A nanobody against a PAAR repeat-containing protein

The nanobody covered a patch of strands and neighbouring loops on a PAAR repeat-containing protein from Burkholderiaceae. Glycine, proline and valine made up much of the strand surface, while the loops mixed aliphatic side chains with charged ones.

Target sequence: MSRKFILKGDTTDHGGVVLEGIANSSFDGRELAYLGAPVFCAACKSPGVIVSDGGERTMTVMGKIVALEHDLCQCLCTPQPKLIASQATGTITG

Starting nanobody sequence: EVQLVESGGGLVQAGGSLRLFCAASGFTFETPYDSWLRQAPGKRREWVALIYASGLIMYADSVKDRFTISRDNAKNTVSLQMNSLKPEDTAIYFCARLVEIDSGGIVRFEYYWGQGTQVTVSS

Predicted starting complex, target first:
């Protein structure tokens, strides 16, 4: 199964926005997002972080685990919002 | 075993200041952020301040410009400086830490918080 990379500036299904990516990384001119990266959730007006959806992870970039589509935003929302990839060509098989 | 211990709470007059401390011990995994939350009587717990591993800091609007979060990695502590205190700041204050745990390629996140410290602001 392949999953799309999440990038800085990508959103959640509750209007959250990924605020940081991996410094000096790039895909289509935007930094790769990572597990633990800051997200601000517009729906609950709270900060959060990208957390894993629970699947196995093996890809790291500069010591950070790359965030993938459908990873979750740990914030005050219940259930946790899902990340939406803004691009379709960058994927990882996992 | 991981522990978070809050201290520094107490009774203070309105307009006064107080500094809270959160001592962390036993953590062997990376923490994406440290935060302070509070819960007033009869209210839901709300976030107050947060500092990400990257150094990004965020505050709730109700405390912005009055409270300052800081982190001392050498002492493994997180602090909350509270200035210009108001009676509506009366609450139990909790520090909380989100921890990334990697077990055999399975990554999960666990949220830890302490027992809290009482802050009471009298008018």
């Amino acid at each position: 199964m392949s999953r799309k990379f999440i990038l800085k500036g990508d959103t959640t299904d509750h209007g959250g926005v990924v605020l940081e990516g991996i410094a000096n990384s790039s895909f289509d001119g935007r930094e790769l997002a990572y597990l633990g990266a800051p997200v601000f959730c517009a729906a609950c007006k709270s900060p959060g972080v990208i957390v894993s959806d629970g699947g196995e992870r093996t890809m790291t970039v500069m010591g950070k685990i790359v965030a993938l589509e459908h990873d979750l935003c740990q914030c005050l929302c219940t259930p946790q919002p899902k990340l939406i990839a803004s691009q379709a060509t960058g994927t990882i098989t996992g | 075993e991981v522990q978070l211990v809050e201290s520094g709470g107490g009774l203070v007059q309105a307009g006064g200041s107080l500094r809270l401390f959160c001592a962390a011990s036993g953590f062997t995994f990376e923490t994406p952020y440290d935060s302070w939350l509070r819960q007033a009587p009869g209210k839901r717990r709300e976030w107050v301040a947060l500092i990400y591993a990257s150094g990004l800091i965020m505050y709730a609007d109700s405390v912005k410009d009055r409270f300052t979060i800081s982190r001392d990695n050498a002492k493994n502590t997180v602090s909350l400086q509270m200035n210009s205190l108001k009676p509506e700041d009366t609450a139990i204050y909790f520090c909380a830490r989100l921890v990334e745990i990697d077990s055999g390629g399975i990554v999960r996140f666990e949220y830890y918080w302490g027992q809290g410290t009482q802050v009471t602001v009298s008018s």

All structures and binding outcomes here were predicted in silico from a model's assessment of the interface, and none was measured. Each design was made from the best sequence so far, called the parent sequence, and compared with it. Residues are numbered sequentially along each chain rather than by an antibody scheme, and belong to the nanobody unless marked as the target's.

1. Y33F removed the hydroxyl from a CDR1 tyrosine that rested against target V49. The design scored about level with the parent sequence, and the change was not kept. Phenylalanine met the same valine, which suggested that the ring made this contact with little help from the hydroxyl.

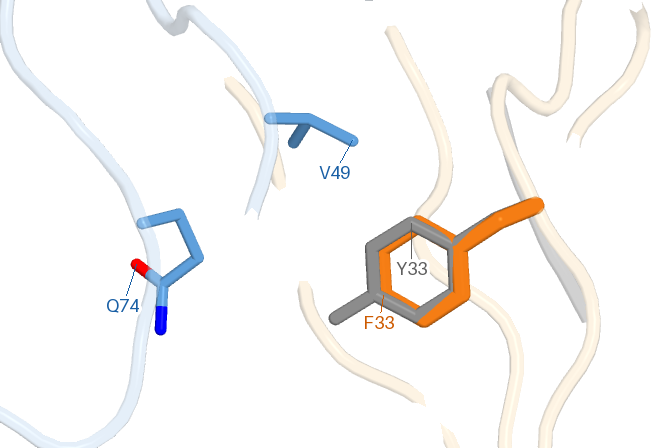
Y33F beside target V49 and Q74, with the old side chain in gray, the new one in orange and target residues in blue. Dashes in these pictures mark polar contacts in a single prediction; the discussion ignores those that don't recur across predictions.

2. D102Y put an aromatic ring in place of a CDR3 aspartate that had no steady contact with the target. Computed binding went up sharply, and the design became the parent sequence. The tyrosine had no steady partner in this model either, and the V107 backbone lost its hydrogen bond to target S52. The contacts did not explain the gain.

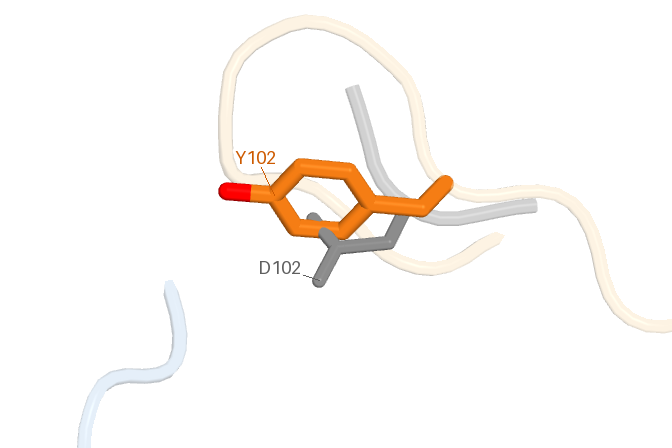
D102Y, with no target residue near enough to be drawn.

3. S103T added a methyl group to the next CDR3 residue, a serine without a lasting target contact. Computed binding was essentially unchanged, so serine stayed. Threonine also remained free of the target, and the extra methyl probably had nothing to act on.

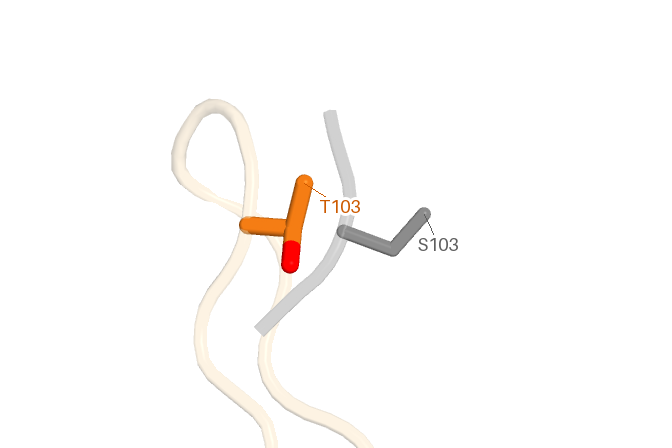
S103T, with no target residue within drawing range.

4. S54T branched a CDR2 serine that was hydrogen-bonded to target E20. The design scored below the parent sequence and was dropped. Threonine preserved the bond, so the contacts left the loss unexplained, although a branched side chain may have fitted this part of the loop less comfortably.

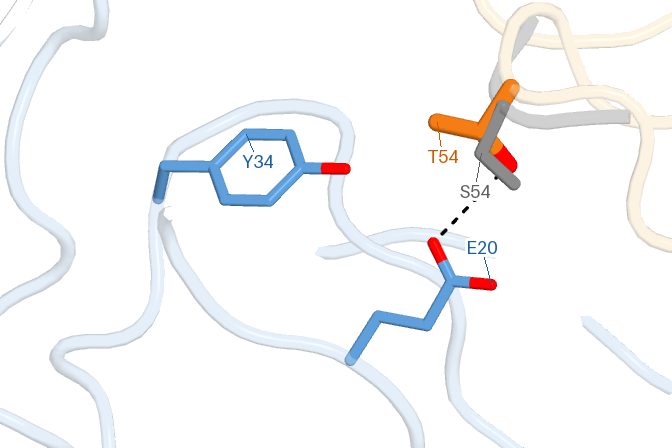
S54T with target E20 and Y34.

5. E100M replaced a CDR3 glutamate that only grazed target I65. This design outperformed the parent sequence in silico, and the change was carried forward. Methionine settled against target L35. A flexible, nonpolar chain presumably suited these aliphatic surroundings better than a carboxylate, which is costly to withdraw from water.

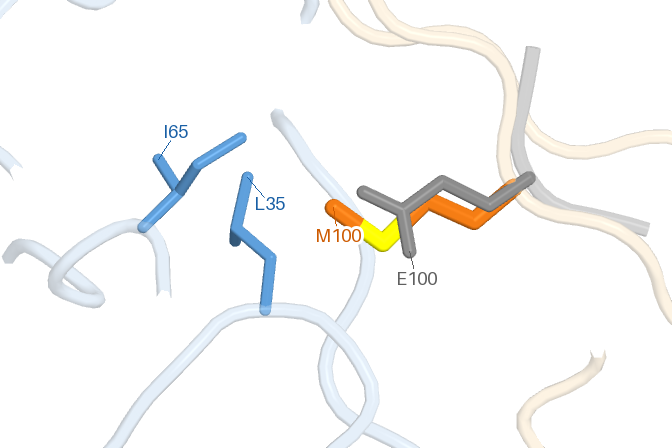
E100M with target L35 and I65.

6. L50Y, Y52T and S54K in CDR2 were combined with I106L in CDR3. L50 had touched target P47, while Y52 lay against target P38 and V49 and hydrogen-bonded to the backbone of target G48. S54 had bonded to target E20, and I106 had leaned on target E56. Computed binding went down steeply, and all four changes were discarded. The nanobody could no longer be placed reliably on the target, so new contacts could not be read, and no single change could be blamed.

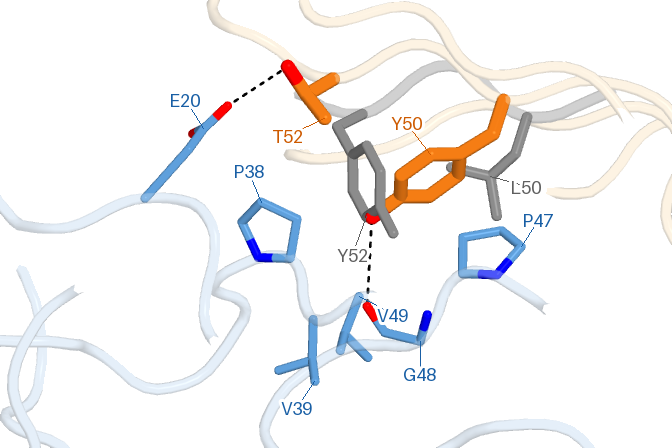
Y52T and L50Y among target E20, P38, V39, P47, G48 and V49.

7. Y52H gave CDR2 a smaller, more polar ring where tyrosine had met target P38 and V49 and bonded to the target G48 backbone. The design underperformed in silico, and tyrosine was retained. Histidine still touched target P38, but it lost target V49 and bonded to the backbone of target G36 instead. It was probably too short to reproduce the tyrosine's fit along the strand.

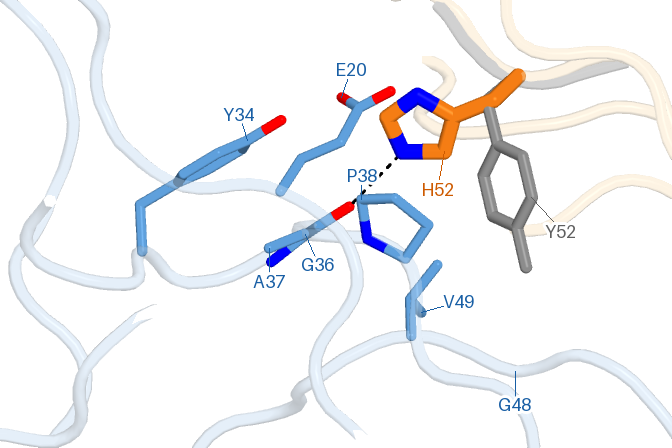
Y52H with nearby target residues, including G36, P38, G48 and V49.

8. M58F exchanged a CDR2 methionine, in contact with target F40 and P47, for phenylalanine. The design scored above the parent sequence and replaced it. The ring kept both partners and also reached target L19. Nearby, Y52 gained contact with target P47 and L56 with target L19, although framework W47 lost a hydrogen bond to the target K45 backbone. A broad, rigid ring seemed to cover this hydrophobic patch more fully.

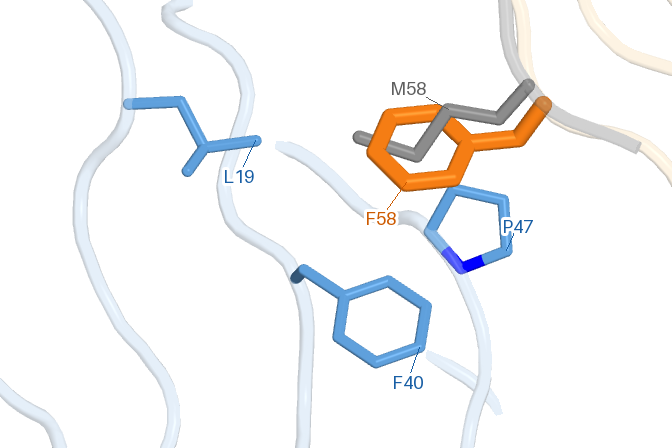
M58F with target L19, F40 and P47.

9. L98R introduced a positive charge at a CDR3 leucine that touched target V49. Computed binding held about steady, and the parent sequence stood. Arginine gave up the valine contact and hydrogen-bonded to target Q74, apparently trading a nonpolar interaction for a polar one of similar worth.

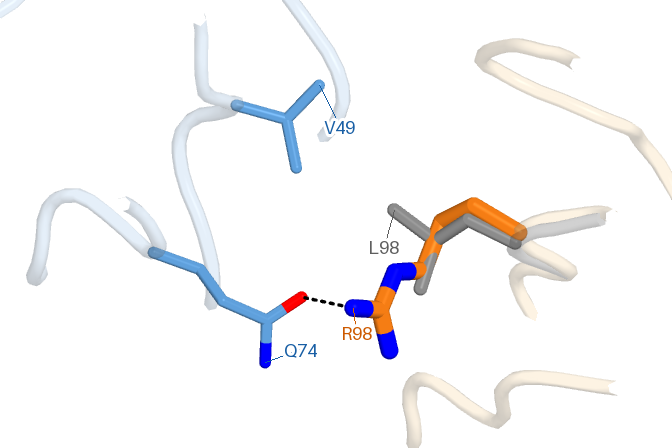
L98R with target V49 and Q74.

10. P32Y replaced a CDR1 proline that sat against target G36. The design scored far below the parent sequence and was set aside. Tyrosine touched target L35 and G36 and bonded to the backbone of that leucine, while M100 moved from target L35 to target I65. The bulky ring may have crowded M100 out of place, costing more than its own contacts returned.

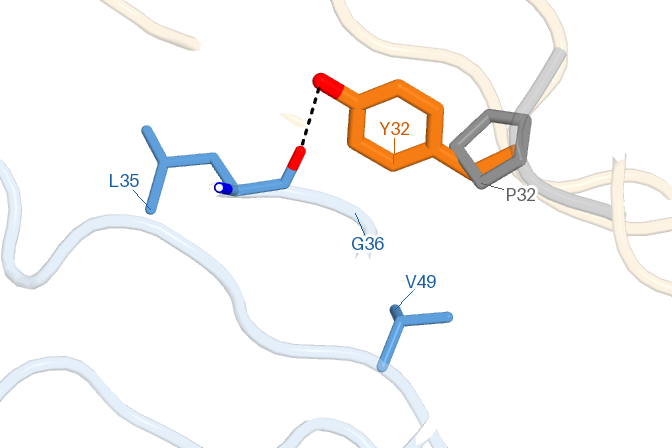
P32Y with target L35, G36 and V49.

11. Y52R substituted arginine for the CDR2 tyrosine, which by then spanned target P38, P47, G48 and V49 and bonded to the glycine's backbone. Computed binding fell a long way, and the change was rejected. The model found no dependable arrangement for the complex. A flexible, charged chain was plausibly a poor match for this largely nonpolar strand surface.

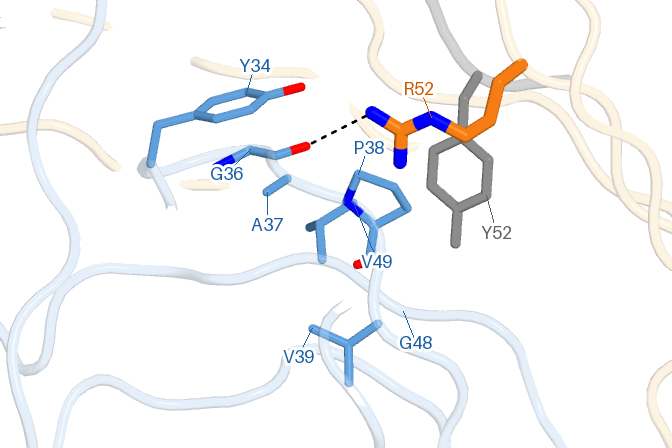
Y52R with surrounding target residues, including Y34, P38, G48 and V49.

12. L56K placed lysine at a CDR2 position where leucine had contacted target L19 and P38. In silico the design underperformed the parent sequence, so leucine remained. Lysine lay against target L19 and E20 but left target P38. No salt bridge appeared with the glutamate, and nearness to an opposite charge seemingly did not repay the lost hydrophobic contact.

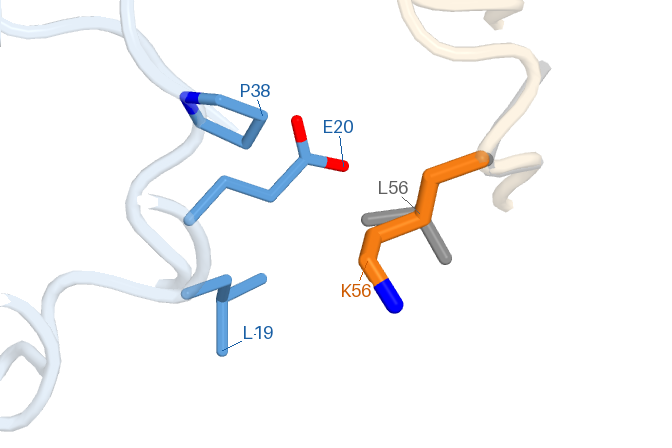
L56K with target L19, E20 and P38.

13. T31I swapped a CDR1 threonine that had no persistent target contact for a nonpolar residue. The design scored much the same as the parent sequence and was not adopted. Isoleucine found no steady partner either, which probably accounted for the indifference.

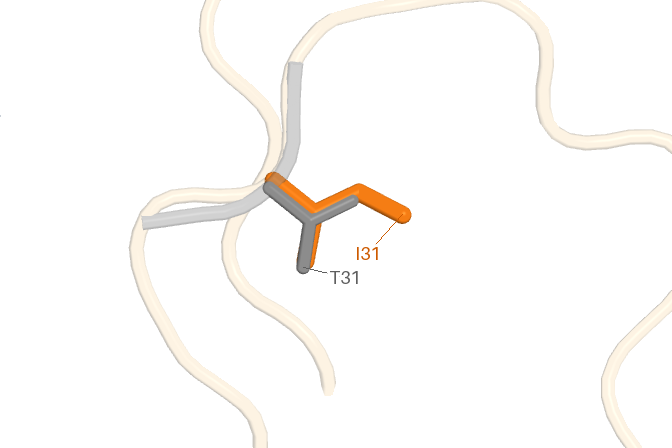
T31I, with no target residue close enough to appear.

14. F109V shortened a CDR3 side chain that lay across target L35, G36 and V51. Computed binding went down, and phenylalanine was kept. Valine reached only target V51, and Y102 lost a hydrogen bond that it had by then formed with the target R57 backbone. The larger ring likely both covered the nonpolar surface and helped to position the rest of CDR3.

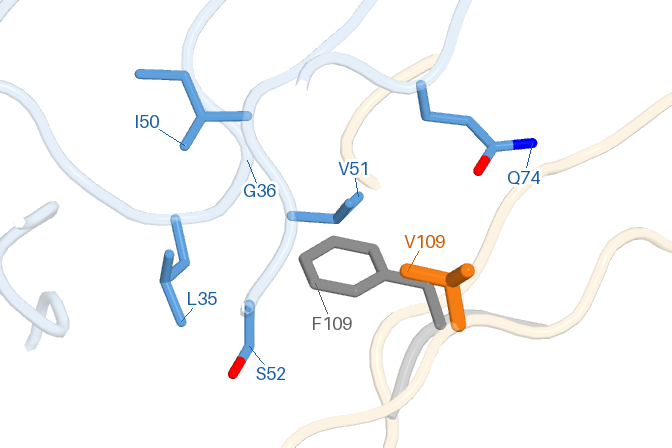
F109V with neighbouring target residues, including L35, G36 and V51.

15. T31I and P32V in CDR1 came together with L98R and E110P in CDR3. P32 had touched target G36 and L98 target V49, whereas T31 and E110 had no steady partners. The design outperformed the parent sequence in silico, and all four changes were carried forward. V32 contacted both target G36 and V49, R98 lay against target Q74, and I31 and P110 made no lasting contact. T31I and L98R had each been neutral alone, which pointed to P32V, E110P or the combination. Valine may have covered the surface that L98 vacated, and proline may have stiffened CDR3, but neither effect was isolated.

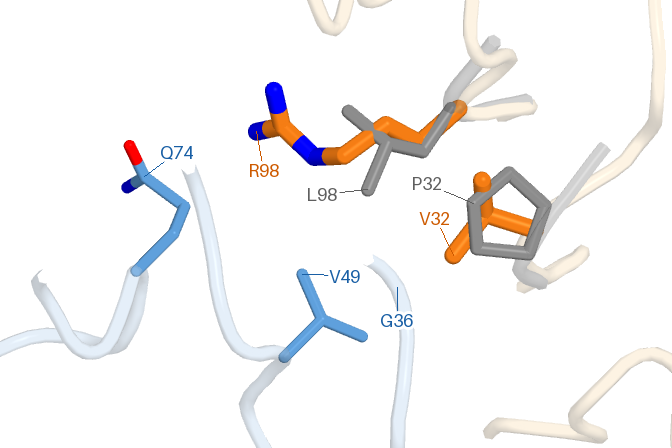
P32V and L98R with target G36, V49 and Q74.

16. V107Q set a longer, polar side chain where a CDR3 valine had nestled among target L35, R57 and I65. Computed binding dropped heavily, and the parent sequence was retained. Glutamine kept only target I65. Although R98 gained a hydrogen bond to target Q74, V32 parted from target G36 and V49, and Y52 also lost target V49. The amide probably fitted this mostly hydrophobic niche badly enough to disturb the other loops.

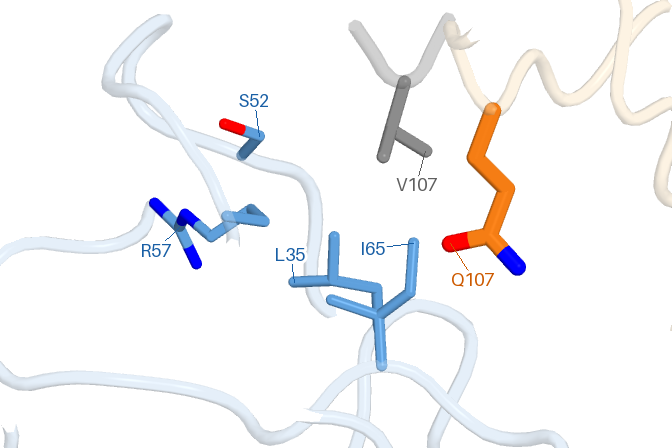
V107Q with target L35, S52, R57 and I65.

17. I31V trimmed a CDR1 isoleucine that did not steadily touch the target. The design scored on a par with the parent sequence, which kept isoleucine. Valine was likewise unengaged, consistent with a position where threonine, isoleucine and valine served about equally.

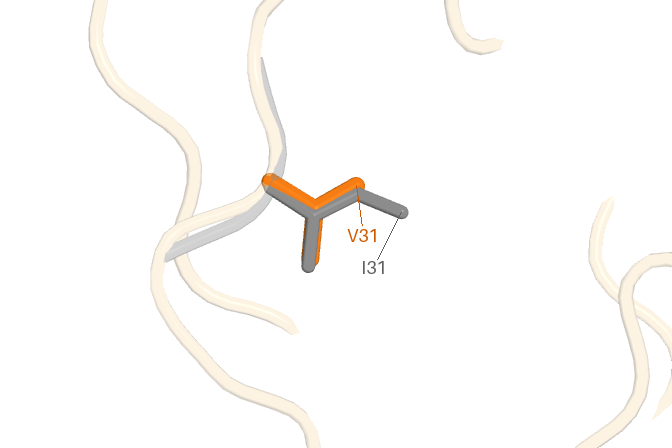
I31V, with no target residue near enough to be shown.

18. Y52L put an aliphatic side chain in place of the tyrosine that covered target P38, P47, G48 and V49 and bonded to the target backbone. The design underperformed in silico by a wide margin and was discarded. Leucine touched only target E20 and P38, and the nanobody shifted. W47 gained target F40, and R98 gained target V49 and a hydrogen bond to target Q74, but E30 lost its salt bridge with target K64 and V32 lost its contacts. Hydrophobicity alone appeared insufficient at position 52.

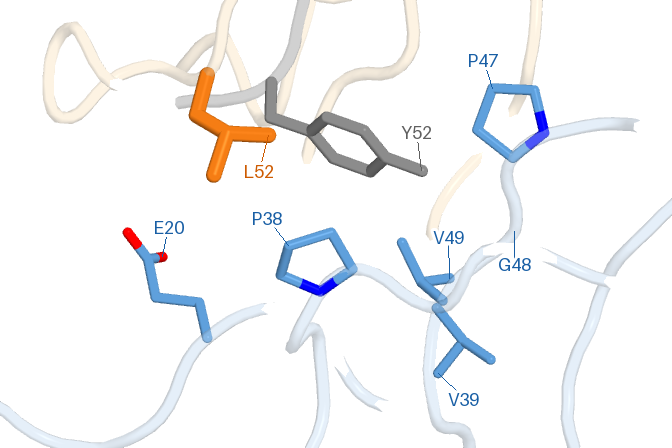
Y52L among target E20, P38, V39, P47, G48 and V49.

Design 15 was the best overall, carrying T31I, P32V, M58F, L98R, E100M, D102Y and E110P. It scored far above the starting nanobody, and its interface was predicted with confidence.

Final nanobody sequence: EVQLVESGGGLVQAGGSLRLFCAASGFTFEIVYDSWLRQAPGKRREWVALIYASGLIFYADSVKDRFTISRDNAKNTVSLQMNSLKPEDTAIYFCARRVMIYSGGIVRFPYYWGQGTQVTVSS

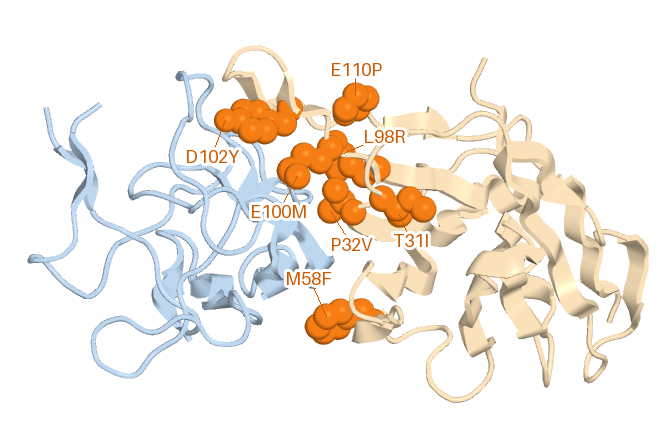
The whole final complex, with the target in pale blue, the nanobody in pale orange and the side chains that differ from the start as orange spheres.

Against this target, the predictions favored close nonpolar contact supported by hydrogen bonds to the target backbone. In CDR2 they favored tyrosine at 52, lying over target P38 and P47 to V49 and bonding to target G48. Beside it they preferred leucine at 56 and phenylalanine at 58 for the patch around target L19, and a small serine at 54 for target E20.

In CDR3 they favored methionine at 100, compact valine at 107 and aromatic phenylalanine at 109, all gathered around target L35. Tyrosine was strongly preferred to aspartate at 102. In the final model it touched target I65 and, like G105, bonded to the target R57 backbone, though it had made neither contact when introduced. Position 32 suited proline or, in combination, valine, while positions 31, 33, 98 and 103 tolerated the changes tried.

The predictions weighed most heavily against arginine or leucine at 52, glutamine at 107 and a bulky tyrosine at 32. They also disfavored histidine at 52, threonine at 54, lysine at 56 and shrinking F109 to valine.